# Reading an antibody interface, mutation by mutation

The target is a DUF2513 domain-containing protein from Oceanithermus sp., possibly one domain of it: MELDWELFNSILKRVESMPPGDWLQLDDPLEVEHALLLRDGGLVELLDVSTHDGKAVVIKRLTLQGHNYLNHIRNETVYRKLKEYVAQSGGRFAFDVILALAKKYALGLMS

The starting binder is an antibody Fv: VH: EVQLVQSGPELKKPGASVKVSCKASGYTFTLSPMNWVRQAPGQGLEWMGWIYALLDSPTYADDFKGRFVFSLDTSVSTAYLQISSLKAEDTAVYYCERLLFGRNWGQGTLVTVSS VL: DIQVTQSPSSLSASVGDRVTITCITSTDIFSWFNWYQQKPGKVPKLLISGASRLKPGVPSRFSGSGSGTDFTLTISSLQPEDVATYYCLQDFSTPWTFGQGTKVEIK

Here is the predicted structure of the unmutated complex.
């Protein structure tokens, strides 16, 4: 399965839009796999509610790291530079590298 | 096989109450939220909200805060929609919909409110 | 609340025609967008989730496109069994919002 950077961002934005006390439920296979990777990367807290009948997750909230990442990519210049990096990678990127680059590009704009 | 079987049609007078049931089978009831969707005769679909056993309270769309109450009886895998102080504009088909593990709809329950 | 404006409200087309239905949202919802089909007297059926992902068992003549605020459902070659009302749904933010519906008929 190839990673979809825009799907990562879409899930994070969807979680950010939740009112307090709501959780995001996902059962689309592509969305579930990306959500589990976001949890592994420390960007969301989730509950894996999968059974032998199907895979599903419930995302409770963004972590501080998740909020920080979204704040970095909210800057249009940072977003565009990351988009260029992802395109040059041919869709083969490590999300840890994306997080590091988002911070780097954001700091570069401050100087 | 997943099934959502709703209670039969109801004919009510204004001011009465009704309780629509949605009995689920074929999956682990508590692990999926249950949506409620309204469709007035000849009209479009309207999201009412959901109830989820893993959360403390249901979520209601603004137009459905007050007279509309979602509840669960997990011992019989059944979701309920109760409508109090019925009004003529409450005349509609009410659907339950399972959100996770595939989208499955109940067959709908027609509630008719007329004087 | 996120407003969803669906057009047209109805259309009439011949078998084999390409049919296009459009929904526009009041704010950027990325791809948190769904298309439902409701045949007369039947319960709604989810055709497309995530703006473009066809659900299992849905014929390949159905496709969805768009992101942000503009979304399109396309039927590449209309068939008699496609006579239905089609609804879009945003599920980006509660309350979830359906479009008003598009009634598709055969000439």
């Amino acid at each position: 399965m190839e990673l979809d950077w825009e799907l990562f961002n879409s899930i994070l934005k969807r979680v950010e839009s939740m009112p307090p006390g709501d959780w995001l439920q996902l059962d689309d296979p592509l969305e579930v796999e990306h959500a589990l990777l976001l949890r592994d990367g420390g960007l969301v807290e989730l509950l894996d509610v999968s059974t032998h009948d199907g895979k599903a997750v419930v995302i409770k909230r963004l972590t501080l790291q998740g909020h920080n990442y979204l704040n970095h990519i909210r800057n249009e210049t940072v977003y565009r530079k990351l988009k260029e990096y992802v395109a040059q990678s041919g869709g083969r990127f490590a999300f840890d590298v994306i997080l590091a680059l988002a911070k780097k590009y954001a700091l570069g704009l401050m100087s | 096989e997943v099934q959502l079987v709703q209670s039969g049609p109801e004919l009510k007078k204004p001011g009465a109450s009704v309780k629509v049931s949605c009995k689920a089978s074929g999956y682990t009831f508590t692990l999926s939220p249950m949506n409620w969707v309204r469709q007035a005769p000849g009209q479009g679909l309207e999201w009412m909200g959901w109830i989820y056993a893993l959360l403390d309270s249901p979520t209601y769309a603004d137009d459905f805060k007050g007279r509309f109450v979602f509840s669960l009886d997990t011992s019989v895998s059944t979701a309920y929609l109760q409508i109090s102080s019925l009004k003529a504009e409450d005349t509609a088909v009410y659907y339950c919909e399972r959100l996770l593990f595939g989208r499955n709809w109940g067959q709908g329950t027609l509630v008719t409110v007329s004087s | 609340d996120i407003q969803v404006t669906q057009s047209p409200s109805s259309l009439s087309a011949s078998v084999g025609d390409r049919v296009t239905i459009t929904c526009i949202t009041s704010t950027d919802i990325f791809s948190w967008f769904n298309w439902y089909q409701q045949k007369p007297g039947k319960v709604p059926k989810l055709l497309i989730s995530g703006a473009s992902r066809l659900k299992p068992g849905v014929p390949s003549r159905f496709s969805g496109s768009g992101s942000g605020t503009d979304f399109t459902l396309t039927i590449s070659s209309l068939q008699p069994e496609d006579v239905a009302t089609y609804y879009c749904l945003q599920d980006f933010s509660t309350p979830w919002t359906f479009g008003q519906g598009t009634k598709v008929e055969i000439k």

Binder residues are marked HC (heavy chain) or LC (light chain), and unmarked residues belong to the target. Numbering runs sequentially along each chain.

The site has two sides. The light chain faces helical residues, including Ser10, Lys13, Arg14, Ser17 and Glu31. The heavy chain covers the stretch from Asp22 to Asp27, which includes a short strand, and reaches Ala56 and Val58. Every structure and binding outcome below is a computational estimate, with no measurement behind it.

## 1. LC Trp32His

LC Trp32, in CDR-L1, hydrogen bonds to Ser10 and lies against Ile11, Arg14, Leu24, Leu26 and Glu31. With histidine, predicted binding is about the same, and the starting design stays.

The smaller ring hydrogen bonds to Arg14 and touches Leu24. The pose shifts, and new contacts elsewhere, such as HC Trp50 with Trp23, may offset those lost.

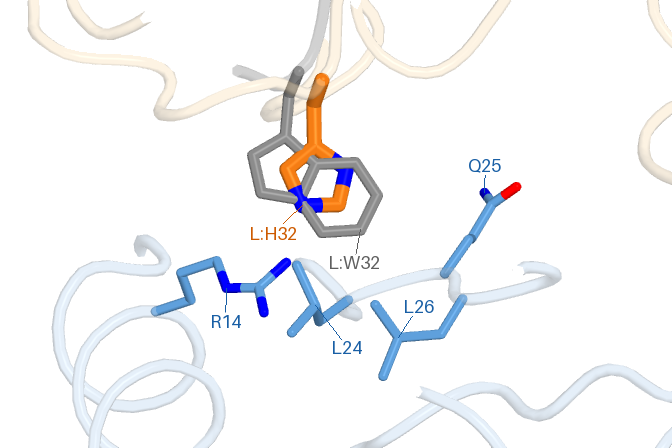
LC Trp32His near Arg14, Leu24 and Leu26, with the old binder laid onto the new pose, the old side chain gray, the new one orange and the target's residues blue. Here and below, any dashes link polar atoms that lie close in one sampled model; some don't hold up in repeat predictions, and the text doesn't count them.

## 2. HC Leu55Pro

HC Leu55, in CDR-H2, rests against Trp23. The proline variant is expected to be a stronger binder and becomes the best design so far.

Proline makes no persistent target contact here, but HC Tyr52 now meets Trp23. The benefit may be indirect, through the shape of the loop.

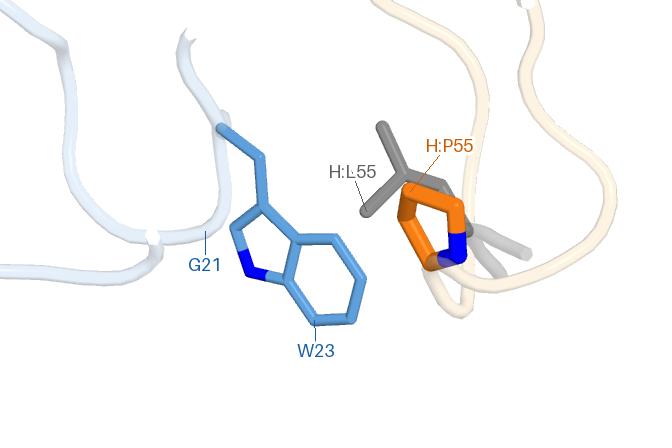
HC Leu55Pro beside Gly21 and Trp23.

## 3. HC Pro55Gly + LC Phe92Tyr

HC Pro55 has no lasting contact. LC Phe92, in CDR-L3, lies along Lys13, Arg14 and Ser17, and its backbone hydrogen bonds to the latter two. By the model, the pair is about as likely to bind as the best design so far, and it is not kept.

HC Gly55 grazes Trp23, while LC Tyr92 keeps the backbone bonds and adds a hydrogen bond to the Lys13 backbone. Since flexible glycine appears tolerated, proline's rigidity may not explain its earlier gain.

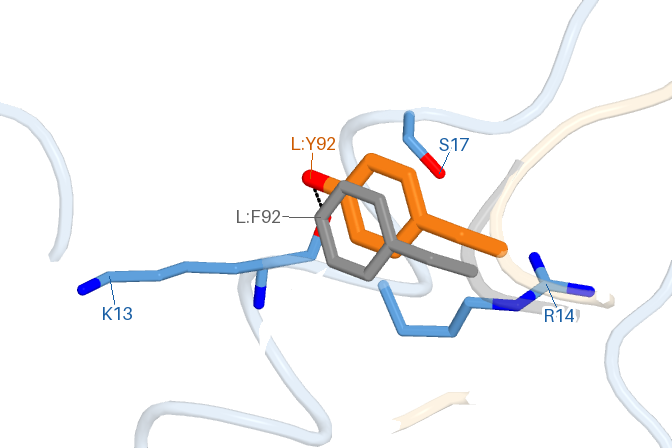
LC Phe92Tyr against Lys13, Arg14 and Ser17.

## 4. HC Phe101Pro

HC Phe101, in CDR-H3, contacts Ala56 and hydrogen bonds through its backbone to Asp27. Proline makes the design far less likely to bind, by the model, and is dropped.

No reliable pose emerges. Proline lacks both an aromatic ring and a backbone NH, and either loss could matter.

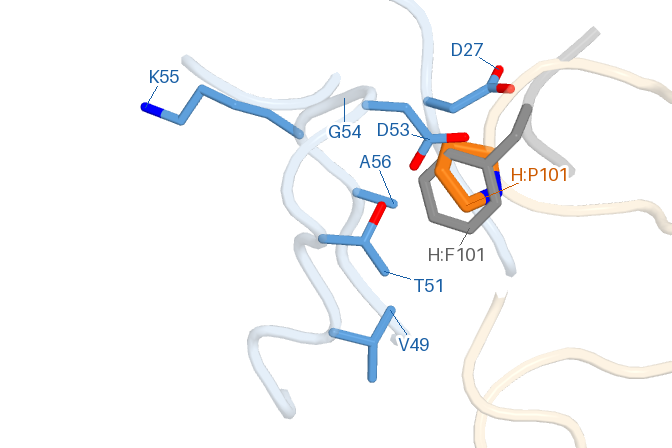
HC Phe101Pro near Asp27 and the loop residues Asp53 to Ala56.

## 5. LC Phe30Arg + LC Phe92Asn

Both phenylalanines touch Lys13, and LC Phe92 also covers Arg14 and Ser17. The double mutant is expected to be a much weaker binder and is discarded.

The model cannot place it with confidence. Arginine may be repelled by Lys13 and Arg14, and asparagine offers little surface for their long side chains, but the effects cannot be separated.

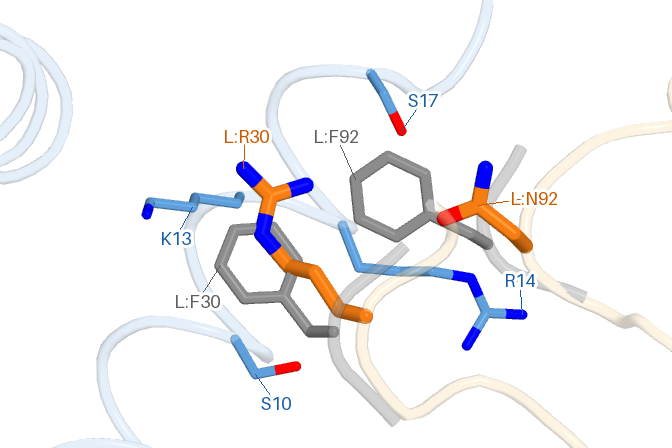
LC Phe30Arg + LC Phe92Asn near Ser10, Lys13, Arg14 and Ser17.

## 6. LC Asp91Asn

LC Asp91 hydrogen bonds to Arg14 through its backbone. Removing the charge leaves predicted binding essentially unchanged, so the aspartate stays.

Asparagine makes the same bond, which suggests that the main chain matters more than the charge here. Elsewhere, HC Arg98 gains a salt bridge with Asp53, without evident benefit.

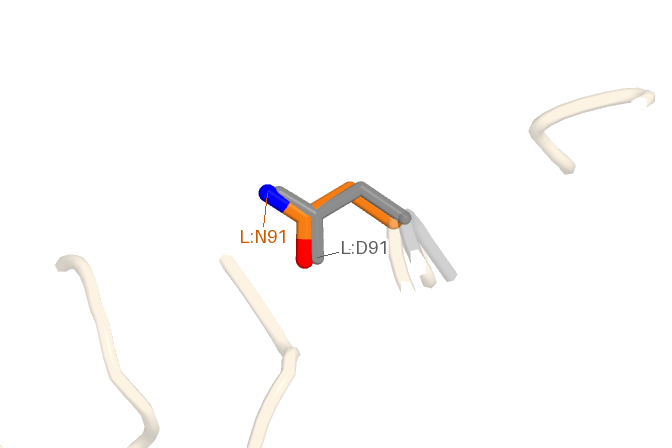
LC Asp91Asn, with no target residue close enough to be drawn.

## 7. HC Leu100Trp

HC Leu100, in CDR-H3, sits against Gln25, Leu26 and Asp27. With tryptophan the design is less likely to bind, by the model, and leucine is retained.

The larger ring reaches Val49, Ala56 and Val58 but loses Leu26. It may fit less well against the strand, so wider contact is not necessarily an advantage.

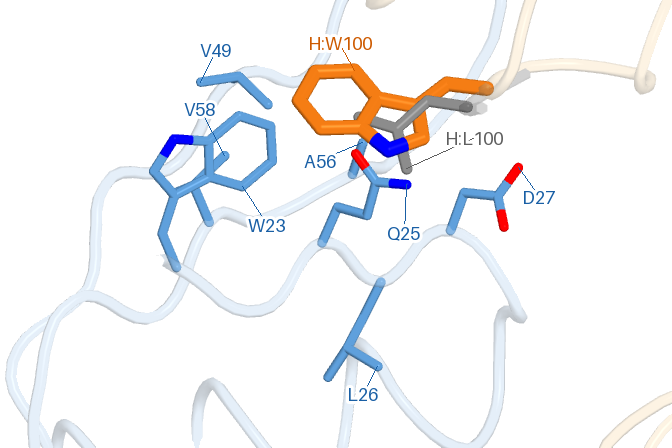
HC Leu100Trp among Gln25, Leu26, Asp27, Val49, Ala56 and Val58.

## 8. HC Leu54Ala + HC Phe101Ile

HC Leu54 leans on Trp23, while HC Phe101 engages Asp27 and Ala56. A much weaker binder is expected from this pair, which is set aside.

There is no dependable pose to inspect. Alanine removes hydrophobic surface and isoleucine replaces a flat ring with a branched chain, so either could be responsible.

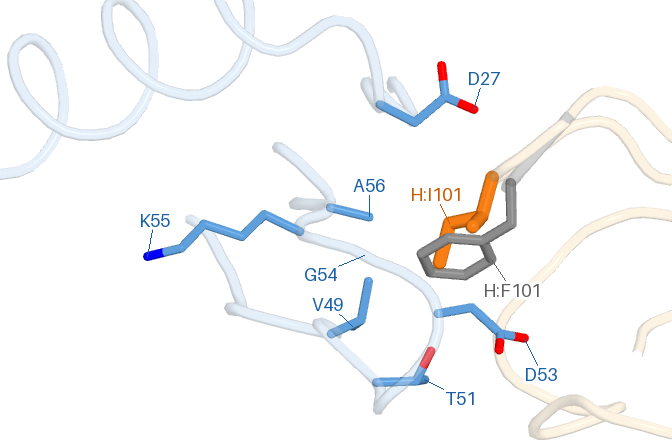
HC Phe101Ile near Asp27, Val49, Thr51 and Ala56.

## 9. HC Trp50Val + HC Leu99Glu

HC Trp50 only brushes Asp22, and HC Leu99 is similarly light on Gln25. The model rates the variant less likely to bind, and neither mutation is kept.

HC Val50 has no regular contact, HC Glu99 skims Gln25 and Asp27, and HC Leu100 loses Asp27. An acid near Asp27 may be unfavorable, or the tryptophan may support the surrounding loops.

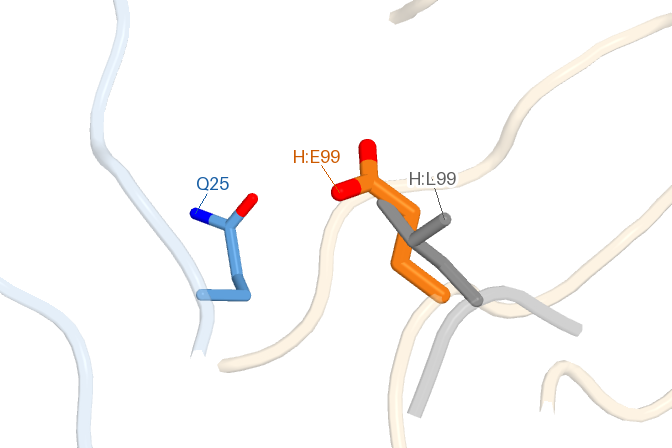
HC Leu99Glu beside Gln25.

## 10. LC Phe30Glu

LC Phe30 lies against Lys13. Glutamate is expected to give a binder of similar strength, and the best design so far stands.

It forms a salt bridge with Lys13 and a hydrogen bond to Ser10, while LC Trp32 loses part of its hold on Ser10. The gains and losses plausibly cancel.

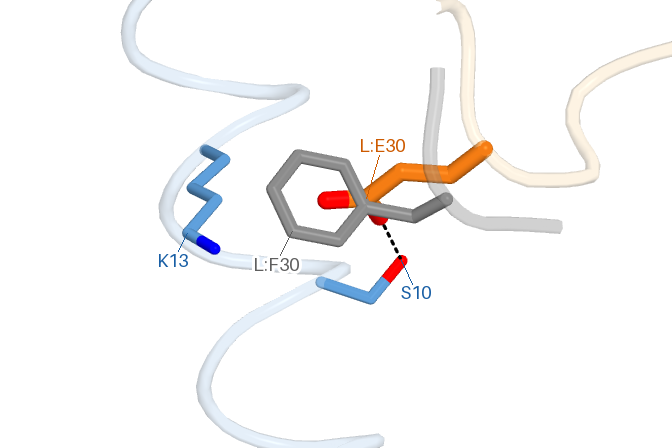
LC Phe30Glu with Ser10 and Lys13.

## 11. HC Trp50Asp + HC Phe101Ile

HC Trp50 is in marginal contact with Asp22, and HC Phe101 meets Asp27 and Ala56. By the model, this combination is far less likely to bind, and it is dropped.

Its pose is too uncertain to read. Aspartate could repel Asp22, although the isoleucine shared with trial 8 is also a suspect.

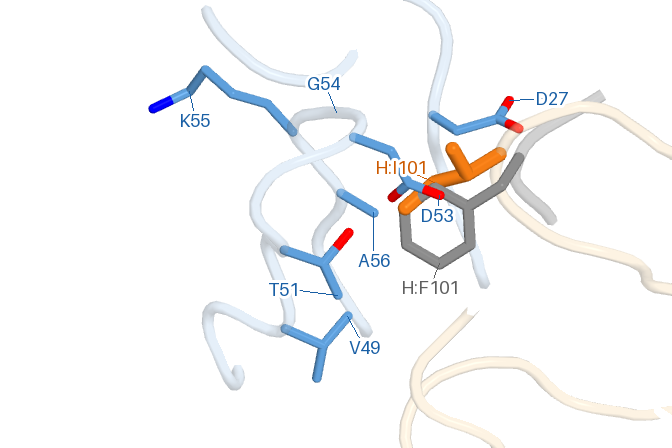
HC Phe101Ile with Asp27 and the loop residues Asp53 to Ala56.

## 12. HC Pro33Tyr

HC Pro33, in CDR-H1, touches Gln25. Tyrosine is expected to make a stronger binder, and this becomes the best design so far.

HC Tyr33 keeps that contact, hydrogen bonds to the Trp23 backbone and uses its own backbone to bond with Gln25. The likely advantages are a hydroxyl with long reach and a backbone NH that proline lacks. HC Leu99 also settles against Gln25, and HC Leu100 against Ala56.

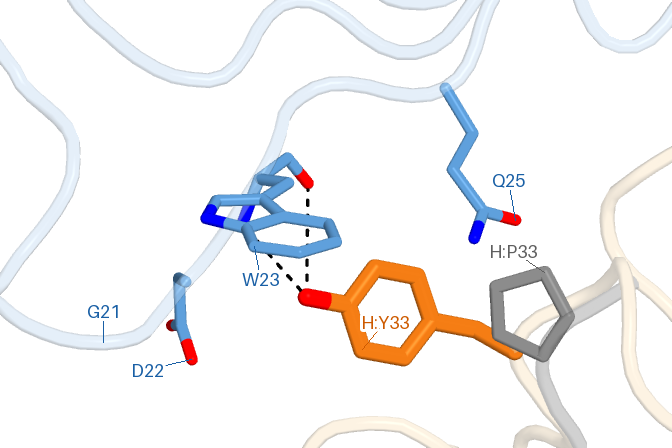
HC Pro33Tyr beside Asp22, Trp23 and Gln25.

## 13. LC Phe92Val

LC Phe92 spans Lys13, Arg14 and Ser17, with backbone bonds to Arg14 and Ser17. The valine variant is far less likely to bind, by the model, so it is not kept.

Valine hardly reaches Arg14 and Ser17, and the backbone bonds disappear. Being hydrophobic is apparently not enough, and a broad ring probably holds this loop against the helix.

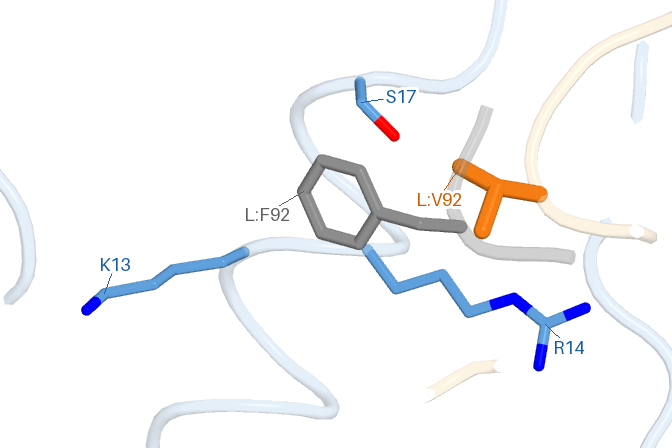
LC Phe92Val facing Lys13, Arg14 and Ser17.

## 14. HC Phe101Lys

HC Phe101 now rests on Gly54 and Ala56 and still bonds to Asp27. Lysine is expected to give a much weaker binder and is discarded.

The backbone bond survives, but the contacts with Gly54 and Ala56 go, and no salt bridge forms despite the nearby aspartates. This points to the ring itself, consistent with the proline and isoleucine variants.

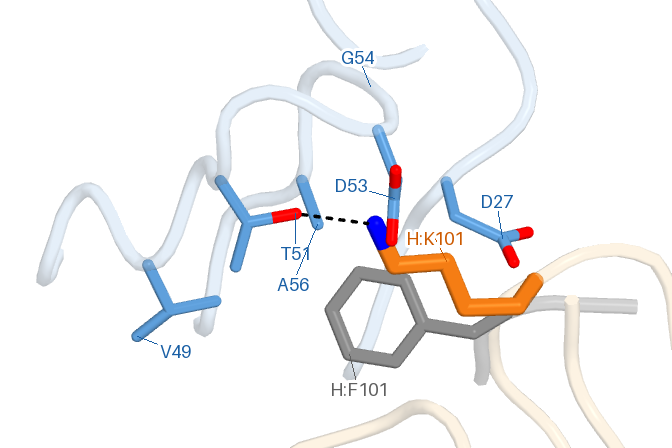
HC Phe101Lys near Asp27, Asp53, Gly54 and Ala56.

## 15. HC Leu31Lys + LC Ser93Thr

HC Leu31 hydrogen bonds through its backbone to Gln25, and LC Ser93 just reaches Ser17. Together the mutations make the design more likely to bind, by the model, and both enter the best design so far.

HC Lys31 keeps the Gln25 bond, extends along Val49 and Thr51, and hydrogen bonds to the Ser50 backbone. LC Thr93 touches Ser17 and bonds to its backbone. HC Trp50 also engages Met18 and Asp22, though HC Gly102 loses its bond to Asp27. Either mutation could supply the gain.

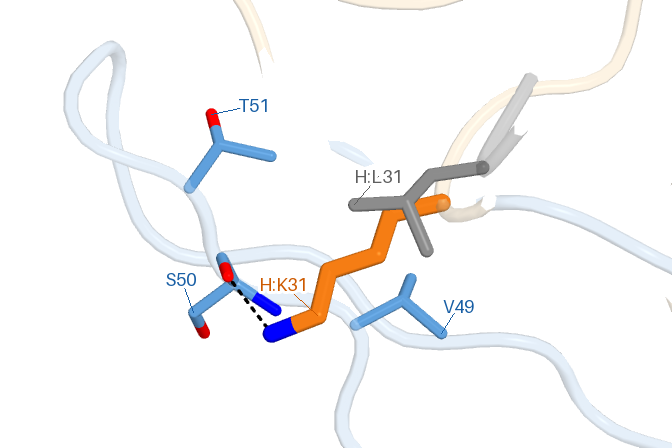
HC Leu31Lys beside Val49, Ser50 and Thr51.

## 16. LC Ser31Arg + LC Phe92Tyr

LC Ser31 has no consistent target contact, while LC Phe92 covers Lys13, Arg14 and Ser17. The pair is expected to be a stronger binder, and both mutations are carried forward.

LC Arg31 forms a salt bridge with Asp4, and LC Tyr92 stays against Lys13 and Arg14. LC Phe30 trades Lys13 for Glu6 and Leu7, and LC Asp91 loses a salt bridge with Arg14. Tyrosine brought no net gain in trial 3, which hints at the arginine, but neither is tested alone.

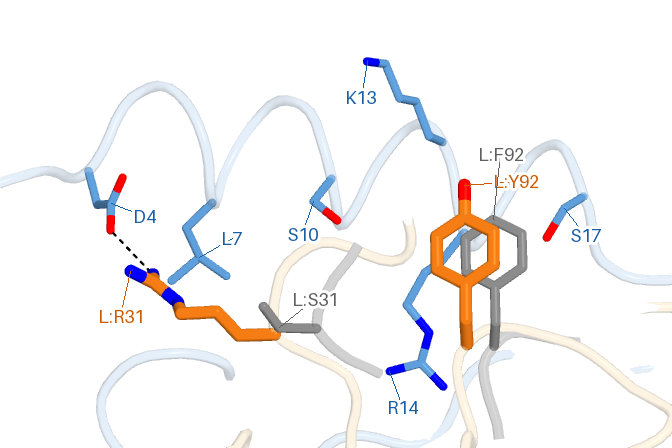
LC Ser31Arg + LC Phe92Tyr near Asp4, Lys13, Arg14 and Ser17.

## What this target wants from a binder

The overall best design comes from trial 16: VH: EVQLVQSGPELKKPGASVKVSCKASGYTFTKSYMNWVRQAPGQGLEWMGWIYALPDSPTYADDFKGRFVFSLDTSVSTAYLQISSLKAEDTAVYYCERLLFGRNWGQGTLVTVSS VL: DIQVTQSPSSLSASVGDRVTITCITSTDIFRWFNWYQQKPGKVPKLLISGASRLKPGVPSRFSGSGSGTDFTLTISSLQPEDVATYYCLQDYTTPWTFGQGTKVEIK

It carries HC Leu31Lys + HC Pro33Tyr + HC Leu55Pro and LC Ser31Arg + LC Phe92Tyr + LC Ser93Thr. By the model, it is far more likely to bind than the starting design, and its interface is predicted with confidence.

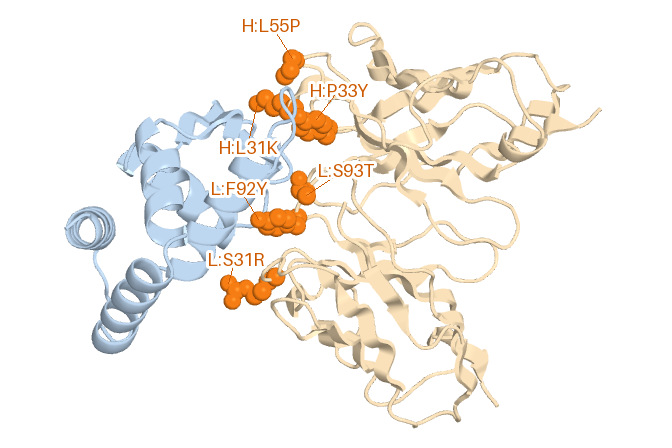
The whole final complex, with the target pale blue, the binder pale orange and the side chains that differ from the start as orange spheres.

The predictions favor an aromatic ring on each side of the site: phenylalanine at HC 101, between Asp27 and the loop around Gly54, and phenylalanine or tyrosine at LC 92, against Lys13 and Arg14. Along Trp23 to Asp27, they favor tyrosine at HC 33 for hydrogen bonding, leucine over tryptophan at HC 100, and proline over leucine at HC 55.

At the edges, they favor polar side chains that reach a partner: HC Lys31 at Ser50, LC Thr93 at Ser17 and LC Arg31 at Asp4, each supported only as part of a pair. LC 30, LC 32 and LC 91 each tolerate an alternative without a predicted gain.

The predictions argue most clearly against losing the ring at HC 101 or LC 92. More tentatively, they disfavor replacing HC Trp50, adding acids near Asp22 or Asp27, and placing a positive charge beside Lys13.